The target is Peptidase M23 from Flavobacterium, and the sequence shown may be a single domain of it.

Target sequence: MNKSILILAIVAFTTFTSCRSAAQKETAAKNNFVDAKQDLQDTKIDNANQWIKFRAESQAKIADNEKRIAELKVRMNEPGKTFDGLYRTRIEKLESKNAELKSRLRNYDGNQTQWKTFKSDFNRDMNEIGNNIKDLFR

Starting binder sequence: DDDDDDDDDDEDGYDDLLDFAVQVAKEKTKNEREKLKKLIKENPDEDPADVIKAADEFFETLDKAIDRFLRAAAKADTPEEVRQAIIDFRAN

Predicted starting complex, target first:
């Protein structure tokens, strides 16, 4: 086997392509960096969009809960109605929980590290309030 | 069950403006990327380390501006406040 011929072929190949390849690699490195920064920024915008949409939807649900709780209070105070202390206590608890969700939403700053846990806990508690409101209308 | 149908009409304009705010931020990012690529093409002899540093600083400034904009849009209580945030962001 001719090791000298193989070594010369490798050296000639790398030398021939080196000058153009280096300039092309430098331009590619600059463009790749810019593309990576855009991809990172787009990801941050997409994450912010999730928070923006969630906040708008949650505010609407909180307002709807406030309206339905006000309706329960009107029904509870209708003339000739006897209401169970349990009903009054449950309505007051739901009002307090809904107000706590409103505060939680207002105080959350959109922190991406805590987002998954915040959303999960908030949705669980919101669903519980909604179900309990429906039960009280029965 | 009767209570499910109330008060949806006023929210459509607000949701559309929030969607638009996100698209404005994405459009700004795309436009700034194209400006940088044009500068790279027009200045091929610039040291890559200097170009990368300048681009990194440029994107850091852009990131802060977009974050402020989207936070303002998210905290808006009315469609008009969202519109004003978009107008202010596009002006600069």
């Amino acid at each position: 086997m001719n090791k000298s011929i193989l070594i010369l072929a490798i050296v000639a190949f790398t030398t021939f392509t080196s000058c153009r390849s280096a300039a092309q690699k430098e331009t590619a490195a600059k463009n790749n960096f810019v593309d990576a920064k855009q991809d990172l920024q787009d990801t941050k915008i997409d994450n912010a969009n999730q928070w923006i949409k969630f906040r708008a939807e949650s505010q609407a649900k909180i307002a709807d809960n406030e309206k339905r709780i006000a309706e329960l209070k009107v029904r509870m105070n209708e003339p000739g109605k006897t209401f169970d202390g349990l009903y009054r206590t449950r309505i007051e608890k739901l009002e307090s929980k809904n107000a706590e969700l409103k505060s939680r939403l207002r105080n959350y700053d959109g922190n991406q590290t805590q987002w998954k846990t915040f959303k999960s806990d908030f949705n669980r508690d919101m669903n519980e309030i909604g179900n309990n409101i429906k039960d009280l209308f029965r | 069950d009767d209570d499910d149908d109330d008060d949806d009409d006023d929210e459509d304009g607000y949701d559309d403006l929030l969607d638009f705010a996100v698209q404005v931020a994405k459009e700004k990012t795309k436009n700034e990327r194209e400006k940088l690529k044009k500068l790279i093409k027009e200045n091929p002899d610039e040291d890559p380390a200097d170009v990368i540093k300048a681009a990194d600083e440029f994107f850091e400034t852009l990131d802060k501006a977009i974050d402020r904009f989207l936070r303002a849009a998210a905290k808006a209580d009315t469609p008009e406040e969202v519109r004003q945030a978009i107008i202010d962001f596009r002006a600069n």

All structures and effects on binding described here are computed predictions, not laboratory measurements.

The first step introduces R33E and I66L, and predicted binding is much weaker. In the starting binder, Arg33 lies against the target's Val34 and Gln38, hydrogen bonds to that glutamine and forms a salt bridge with target Asp35. Binder Ile66 rests on target Gln41 and Ile45. The variant cannot be placed reliably on the target. Glutamate probably turns the attraction to Asp35 into repulsion, although the leucine may also contribute. The starting design remains the parent sequence, the one to which new mutations are applied.

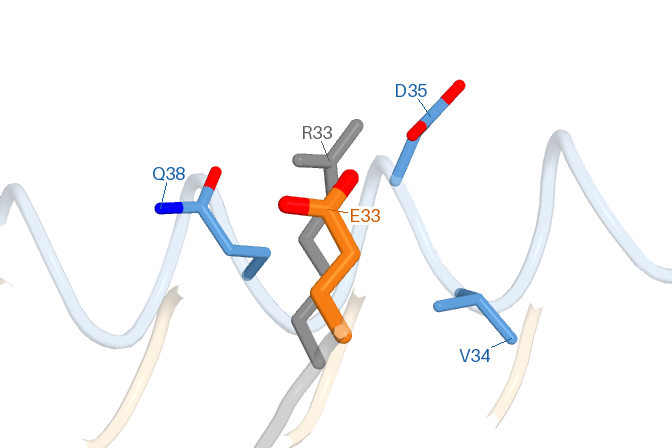
R33E is shown near target Val34, Asp35 and Gln38, with the old side chain in gray, the new one in orange and target residues in blue. Each close-up shows one of several predicted models, with close polar atoms joined by dashes; the text follows the consensus of the predictions, so the two can differ.

With K30T and R71K in step 2, predicted affinity is lower. Binder Lys30 only grazes target Gln38, whereas binder Arg71 hydrogen bonds to the backbone of target Asp109. The variant's binding mode is uncertain. Lysine keeps the positive charge but may lack the reach and hydrogen-bonding geometry of arginine. Neither mutation is kept.

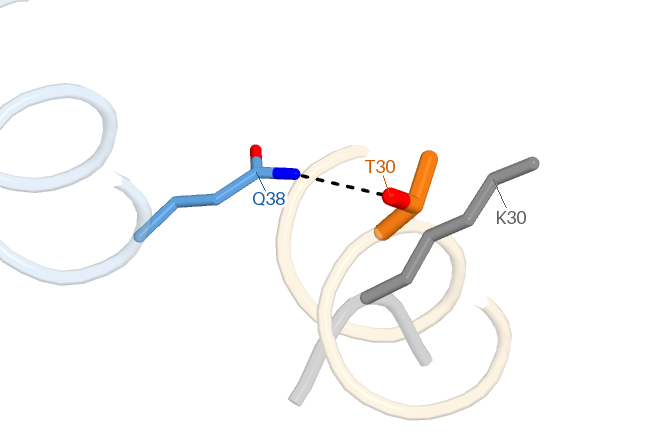
The binder mutation K30T is shown beside target Gln38.

Step 3 combines R33D with I40F and scores far below the parent sequence. No dependable complex emerges. Aspartate at binder position 33 would again put a negative charge near target Asp35. Binder Ile40 sits against target Lys30, where a phenyl ring may be too bulky, so either mutation could account for the loss.

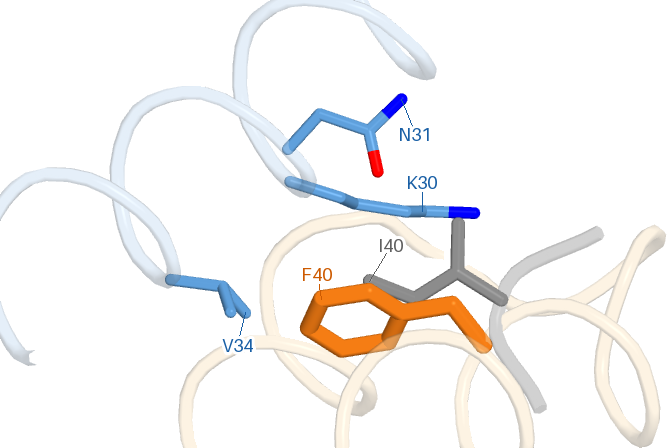
I40F is overlaid on the parent pose, with target Lys30, Asn31 and Val34.

The step 4 variant, L36Q with L70A, is predicted to bind much more weakly. In the parent sequence, Leu36 covers target Val34, and Leu70 spans target Ile45 and Ile52. The new contacts are unresolved, but making one leucine polar and shortening the other plausibly removes hydrophobic packing from both binder helices.

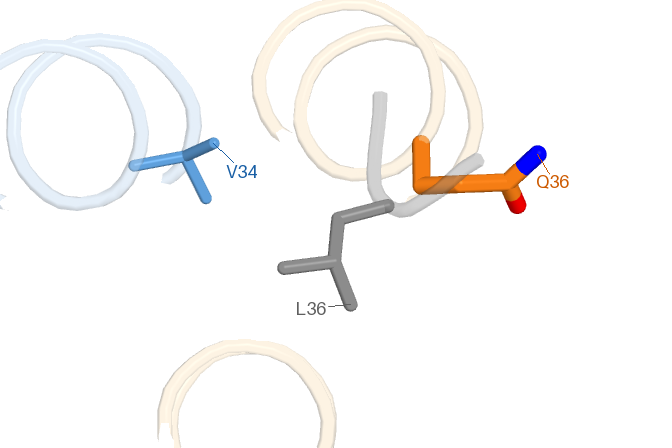
L36Q is superimposed on the parent pose next to target Val34.

Step 5 introduces L18Q and K26R, and predicted affinity is higher. Binder Gln18 lies against target Ile52 as the leucine did, and binder Arg26 retains the lysine's packing on target Ile45 and its salt bridge with Asp46. Arginine's broad guanidinium group may pair better with that carboxylate, but these unchanged contacts do not explain the gain, and neither mutation is tested alone.

Elsewhere, binder Thr29 trades packing for a hydrogen bond to target Gln38, while binder Arg33 loses its own hydrogen bond to that residue. Binder Phe59 gains contact with target Gln41, and binder Leu70 exchanges target Ile52 for Ala48. This variant becomes the parent sequence.

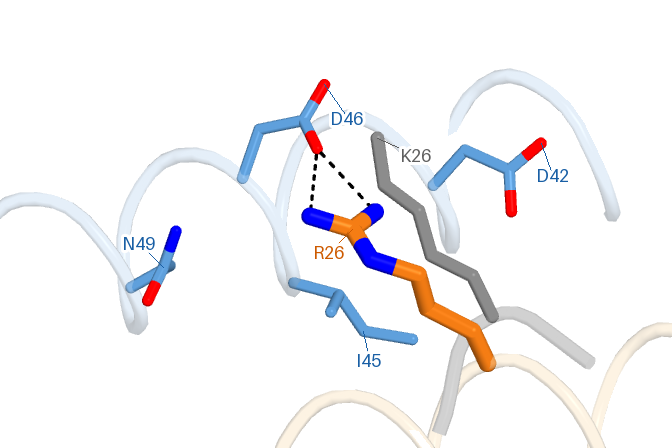
K26R is shown with target Asp42, Ile45, Asp46 and Asn49.

With I40Y and K75W in step 6, the modelled interface deteriorates sharply. The parent's Ile40 contacts target Lys30, and its Lys75 lies against target Trp51. Both become large, rigid aromatics, and the binder finds no well-defined position. Crowding is a reasonable inference, consistent with the earlier phenylalanine at position 40.

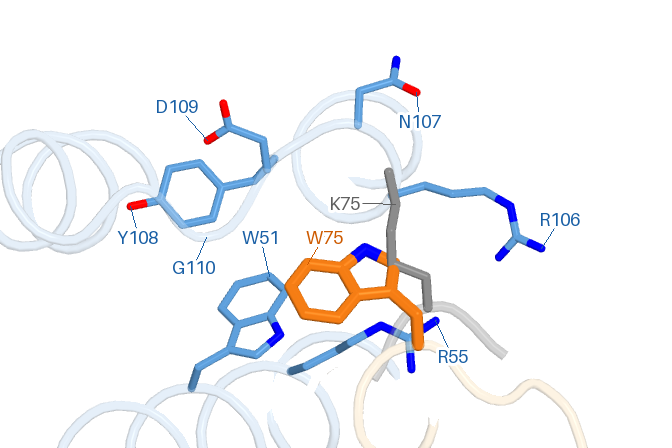
K75W is shown with target Trp51, Arg55 and the stretch from Arg106 to Gly110.

Step 7 pairs R26F with V51I, and predicted binding is far weaker. The variant's placement is unreliable. Phenylalanine could in principle cover target Ile45, but it cannot replace the salt bridge from binder Arg26 to target Asp46. Binder Val51 touches target Lys30, and the slightly larger isoleucine may fit less well there.

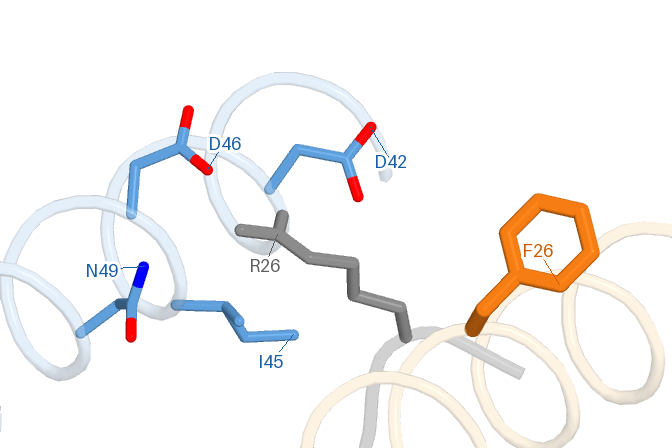
R26F is laid onto the parent pose near target Asp42, Ile45, Asp46 and Asn49.

In step 8, E46Q and F59Q give a much lower predicted affinity. Binder Glu46 is linked to target Lys30 by a backbone hydrogen bond, which a similar side chain might preserve. Binder Phe59 packs across target Val34, Lys37 and Gln41. Losing this broad nonpolar surface seems the likelier cause, though there is no trustworthy model of the variant complex to confirm it.

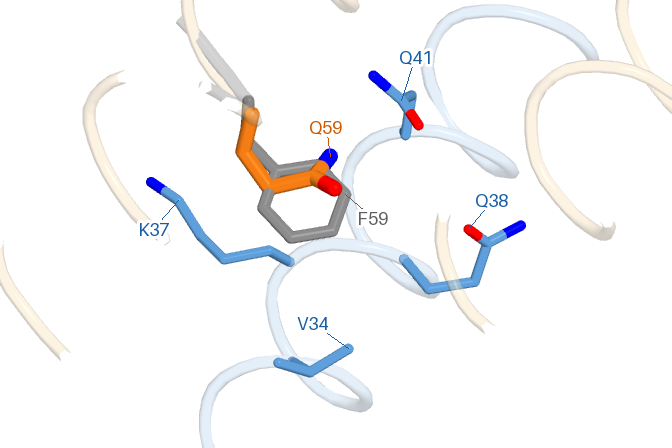
F59Q is overlaid on the parent pose among target Val34, Lys37, Gln38 and Gln41.

Step 9, carrying A25E and K75E, scores far below the parent sequence. The parent's Ala25 and Lys75 rest on target Ile45 and Trp51, respectively. The variant docks differently, with its Glu25 just brushing target Met1 and its Glu75 lacking a consistent partner. Carboxylates probably suit the original nonpolar contacts poorly.

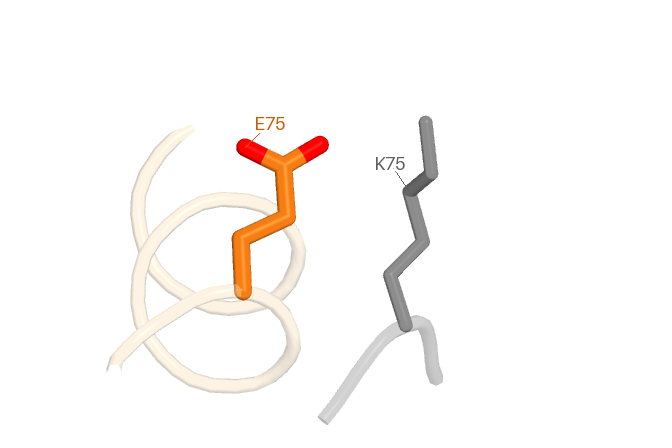
K75E is shown with the parent binder laid onto the new pose, where no target residue is near enough to draw.

Step 10 makes T29V and A74Y, and the design is predicted to bind much more weakly. Binder Val29 packs against target Gln38 and Gln41 but lacks threonine's hydrogen bond to Gln38. Binder Tyr74 keeps alanine's contacts with target Trp51 and Ile52 and the backbone hydrogen bond to Arg55, while adding a hydrogen bond to Trp51 and packing against Arg55. Binder Lys37 also gains contact with target Val34, but binder Arg71 loses a salt bridge to target Asp109. The lost polar interactions, or the strain of accommodating the ring, may outweigh these additions.

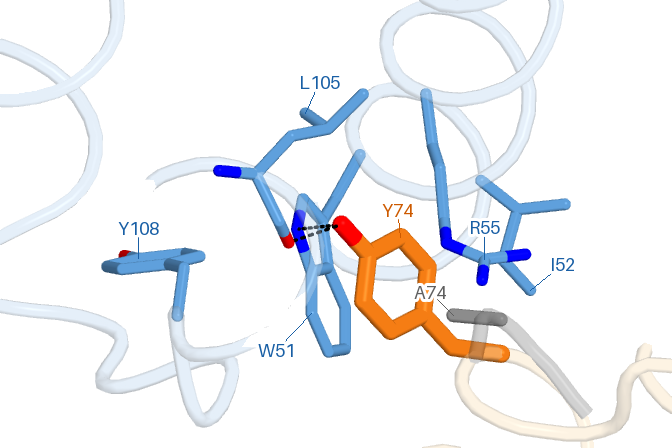
A74Y is shown with target Trp51, Ile52, Arg55, Leu105 and Tyr108.

Step 11 makes I40V and A74G, and the design is predicted to bind more tightly. Binder Val40 still reaches target Lys30. Binder Gly74 gives up packing on target Trp51 and Ile52 but keeps the backbone hydrogen bond to Arg55, and binder Arg71 loses its hydrogen bond to the backbone of target Asp109. The contacts alone do not account for the improvement. Smaller side chains may let the helices settle more comfortably, though the two effects cannot be separated. Both mutations join L18Q and K26R in the parent sequence.

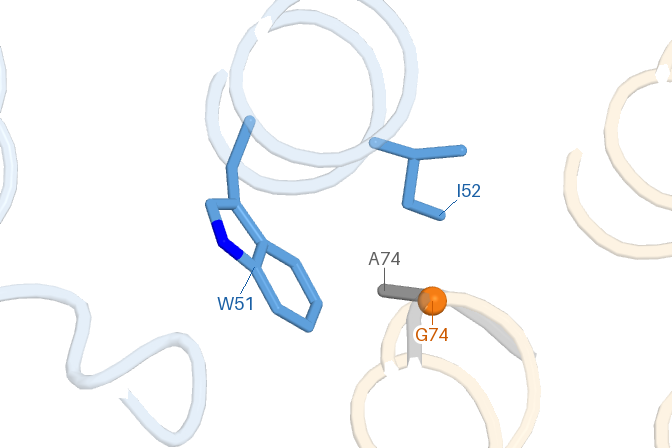
A74G is shown beside target Trp51 and Ile52.

With R33Y and P48L in step 12, predicted affinity is far lower. In the current parent, Arg33 leans on target Gln38, and Pro48 contacts target Glu26 and Lys30. The variant has no clear binding mode. Proline may help define the start of the binder's second helix, and tyrosine may be too rigid a substitute for arginine.

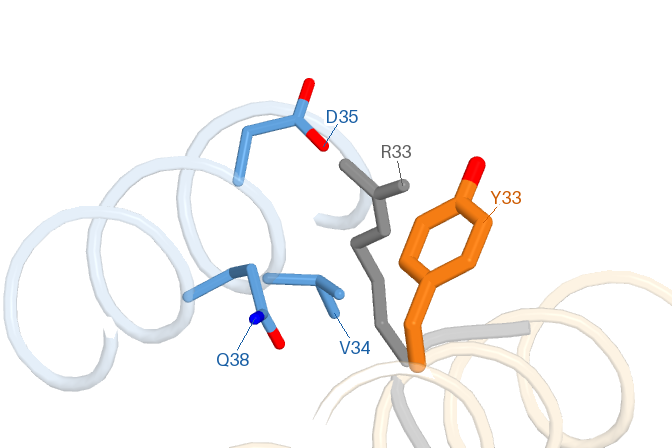
R33Y is superimposed on the parent pose with target Val34, Asp35 and Gln38.

Step 13 introduces P44K and D56K, and predicted binding is weaker. Binder Pro44 has only marginal contact with target Lys30, and its replacement has no persistent partner. Binder Lys56 still lies against target Phe33 but loses aspartate's salt bridge to target Lys37. The binder shifts, separating its Leu36, Lys37 and Val40 from the target's Val34, Asp35 and Lys30, respectively. Repulsion between the new Lys56 and target Lys37 may drive this movement.

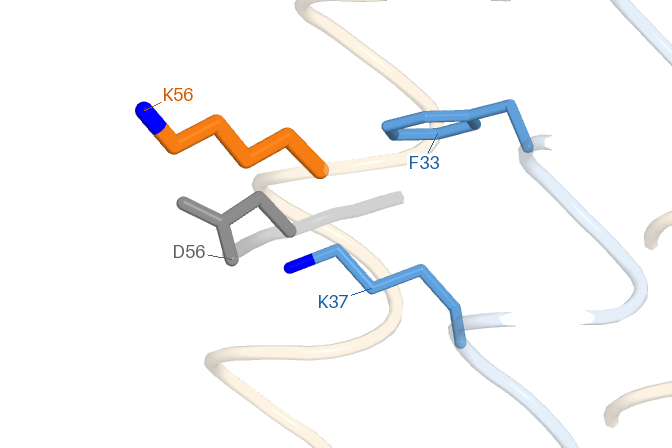
D56K is shown with target Phe33 and Lys37.

In step 14, with R26Q and T29D, the modelled interface deteriorates severely. The complex is too uncertain for new contacts to be assigned. Neutral glutamine cannot reproduce the salt bridge between binder Arg26 and target Asp46. Binder Thr29 hydrogen bonds to target Gln38 and touches Gln41, a setting in which a charged aspartate may be costly to bury.

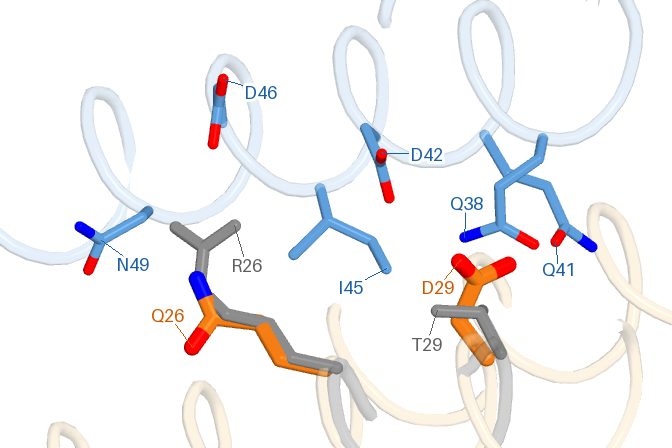
T29D and R26Q are overlaid on the parent pose along target Gln38, Gln41, Asp42, Ile45, Asp46 and Asn49.

The step 15 pair, V40D and D77N, scores far below the parent sequence. Binder Val40 packs against target Lys30, and binder Asp77 forms a salt bridge with target Arg55. Although an aspartate at position 40 might seem a good partner for the lysine, no convincing complex results. That site may depend on nonpolar contact with the lysine's carbon chain, while asparagine at 77 forfeits the charge pairing.

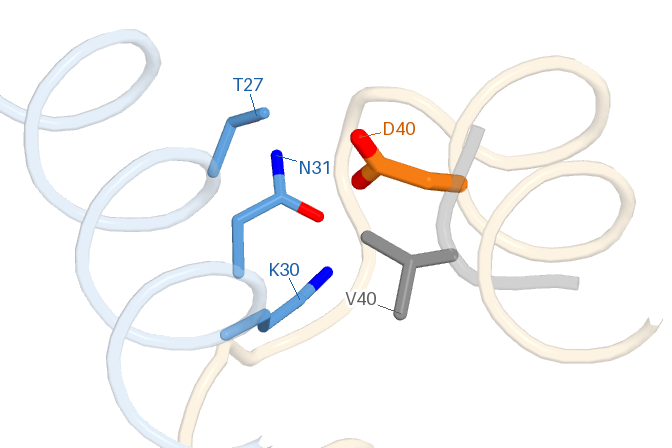
V40D is laid onto the parent pose near target Thr27, Lys30 and Asn31.

Step 16 tests R26K and R71K, and predicted affinity is much lower. Binder Arg26 engages target Ile45 and Asp46, while binder Arg71 lies against the target loop at Asp109 and Gly110 and forms a salt bridge with Asp109. Both charges are conserved, yet the variant cannot be positioned with confidence. Together with steps 2 and 5, this suggests that arginine's shape matters at one or both sites.

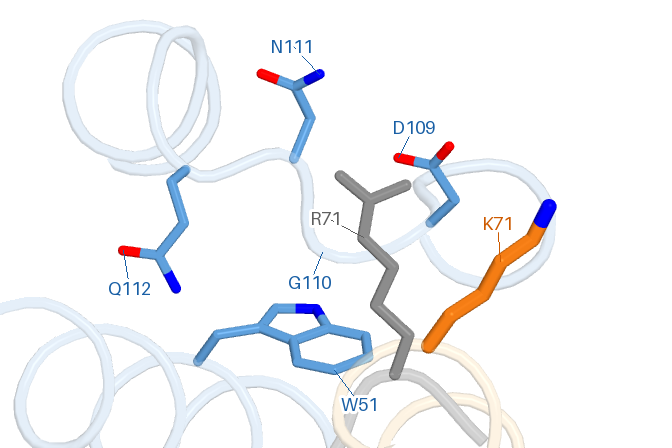
R71K is shown with target Trp51, Asp109, Gly110, Asn111 and Gln112.

With P48W and L70Y in step 17, the binder is predicted to bind far more weakly. Its Pro48 ordinarily meets target Glu26 and Lys30, and its Leu70 fits against target Ile45 and Ala48. The variant's contacts are undetermined, but large aromatic rings at these sites could hold the second helix away from the target.

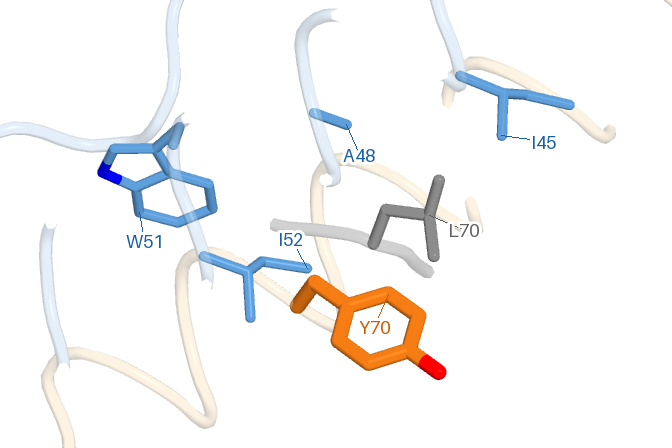
L70Y is superimposed on the parent pose with target Ile45, Ala48, Trp51 and Ile52.

Step 18 combines D19N and L70E, and predicted binding is much weaker. Asparagine removes the charge with which binder Asp19 pairs with target Lys53, and glutamate brings a charge to the nonpolar patch at target Ile45 and Ala48. No reliable arrangement is found. Alanine, tyrosine and glutamate at binder position 70 all accompany large losses, suggesting a preference for a medium-sized hydrophobic residue, though each comes with a second mutation.

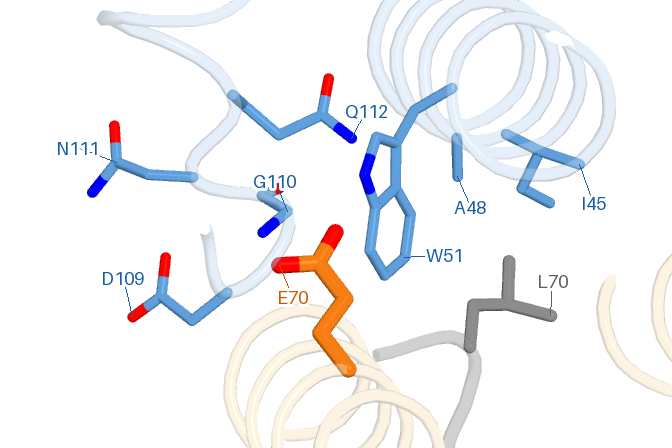
L70E is overlaid on the parent pose with target Ile45, Ala48, Trp51 and Asp109 through Gln112.

Step 19 introduces Q18D and L62F and scores far below the parent sequence. Binder Gln18 rests against target Ile52, whereas binder Leu62 scarcely reaches target Gln41. The variant's orientation is uncertain. Aspartate is charged, unlike leucine or glutamine, and may cover Ile52 poorly. Phenylalanine could also disturb the binder's own packing.

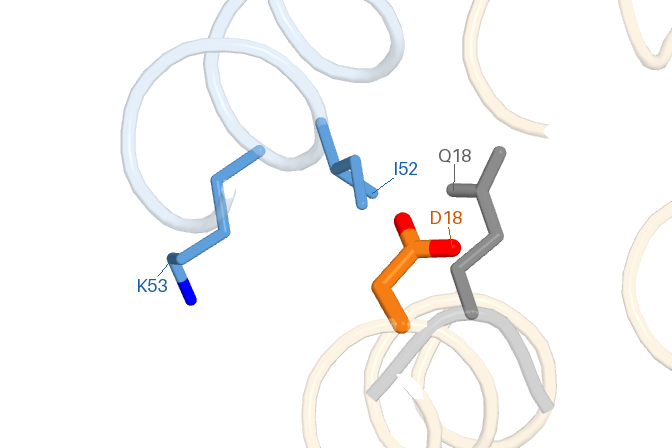
Q18D is shown beside target Ile52 and Lys53.

The best design is the one from step 11, which carries L18Q, K26R, I40V and A74G. Its predicted affinity is far higher than that of the starting design, and its interface is modelled with confidence.

Final binder sequence: DDDDDDDDDDEDGYDDLQDFAVQVAREKTKNEREKLKKLVKENPDEDPADVIKAADEFFETLDKAIDRFLRAAGKADTPEEVRQAIIDFRAN

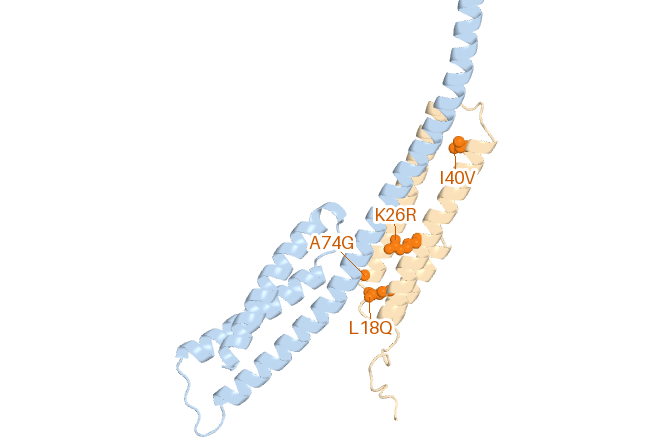
The final complex is shown with the target in pale blue, the binder in pale orange and the side chains that differ from the start as orange spheres.

The predictions favor a binder that lays two helices along the target's helical face from Glu26 to Arg55. Nonpolar side chains carry the packing: binder Leu36 and Phe59 on target Val34, binder Ile52 and Ala55 on target Phe33, binder Ile66 and Leu70 on target Ile45, and the binder's compact Val40, Pro48 and Val51 around target Lys30.

Complementary charges border this strip. Basic residues are favored at binder positions 26, 37 and 71, facing target Asp46, Asp35 and Asp109, with arginine apparently preferred at 26 and 71. Aspartates at binder positions 19, 56, 63 and 77 meet target Lys53, Lys37, Lys44 and Arg55. The favored design also keeps Thr29 and Arg33 beside target Gln38, Gln18 against target Ile52, and glycine at 74, where the backbone supplies the hydrogen bond.

Because all mutations are tested in pairs, preferences at single positions remain inferences. Overall, the predictions disfavor reversing or neutralizing paired charges, placing carboxylates on nonpolar contacts, trimming the hydrophobic side chains at binder positions 36, 59 and 70 or making them polar, and putting large aromatics at 40, 48, 70, 74 or 75.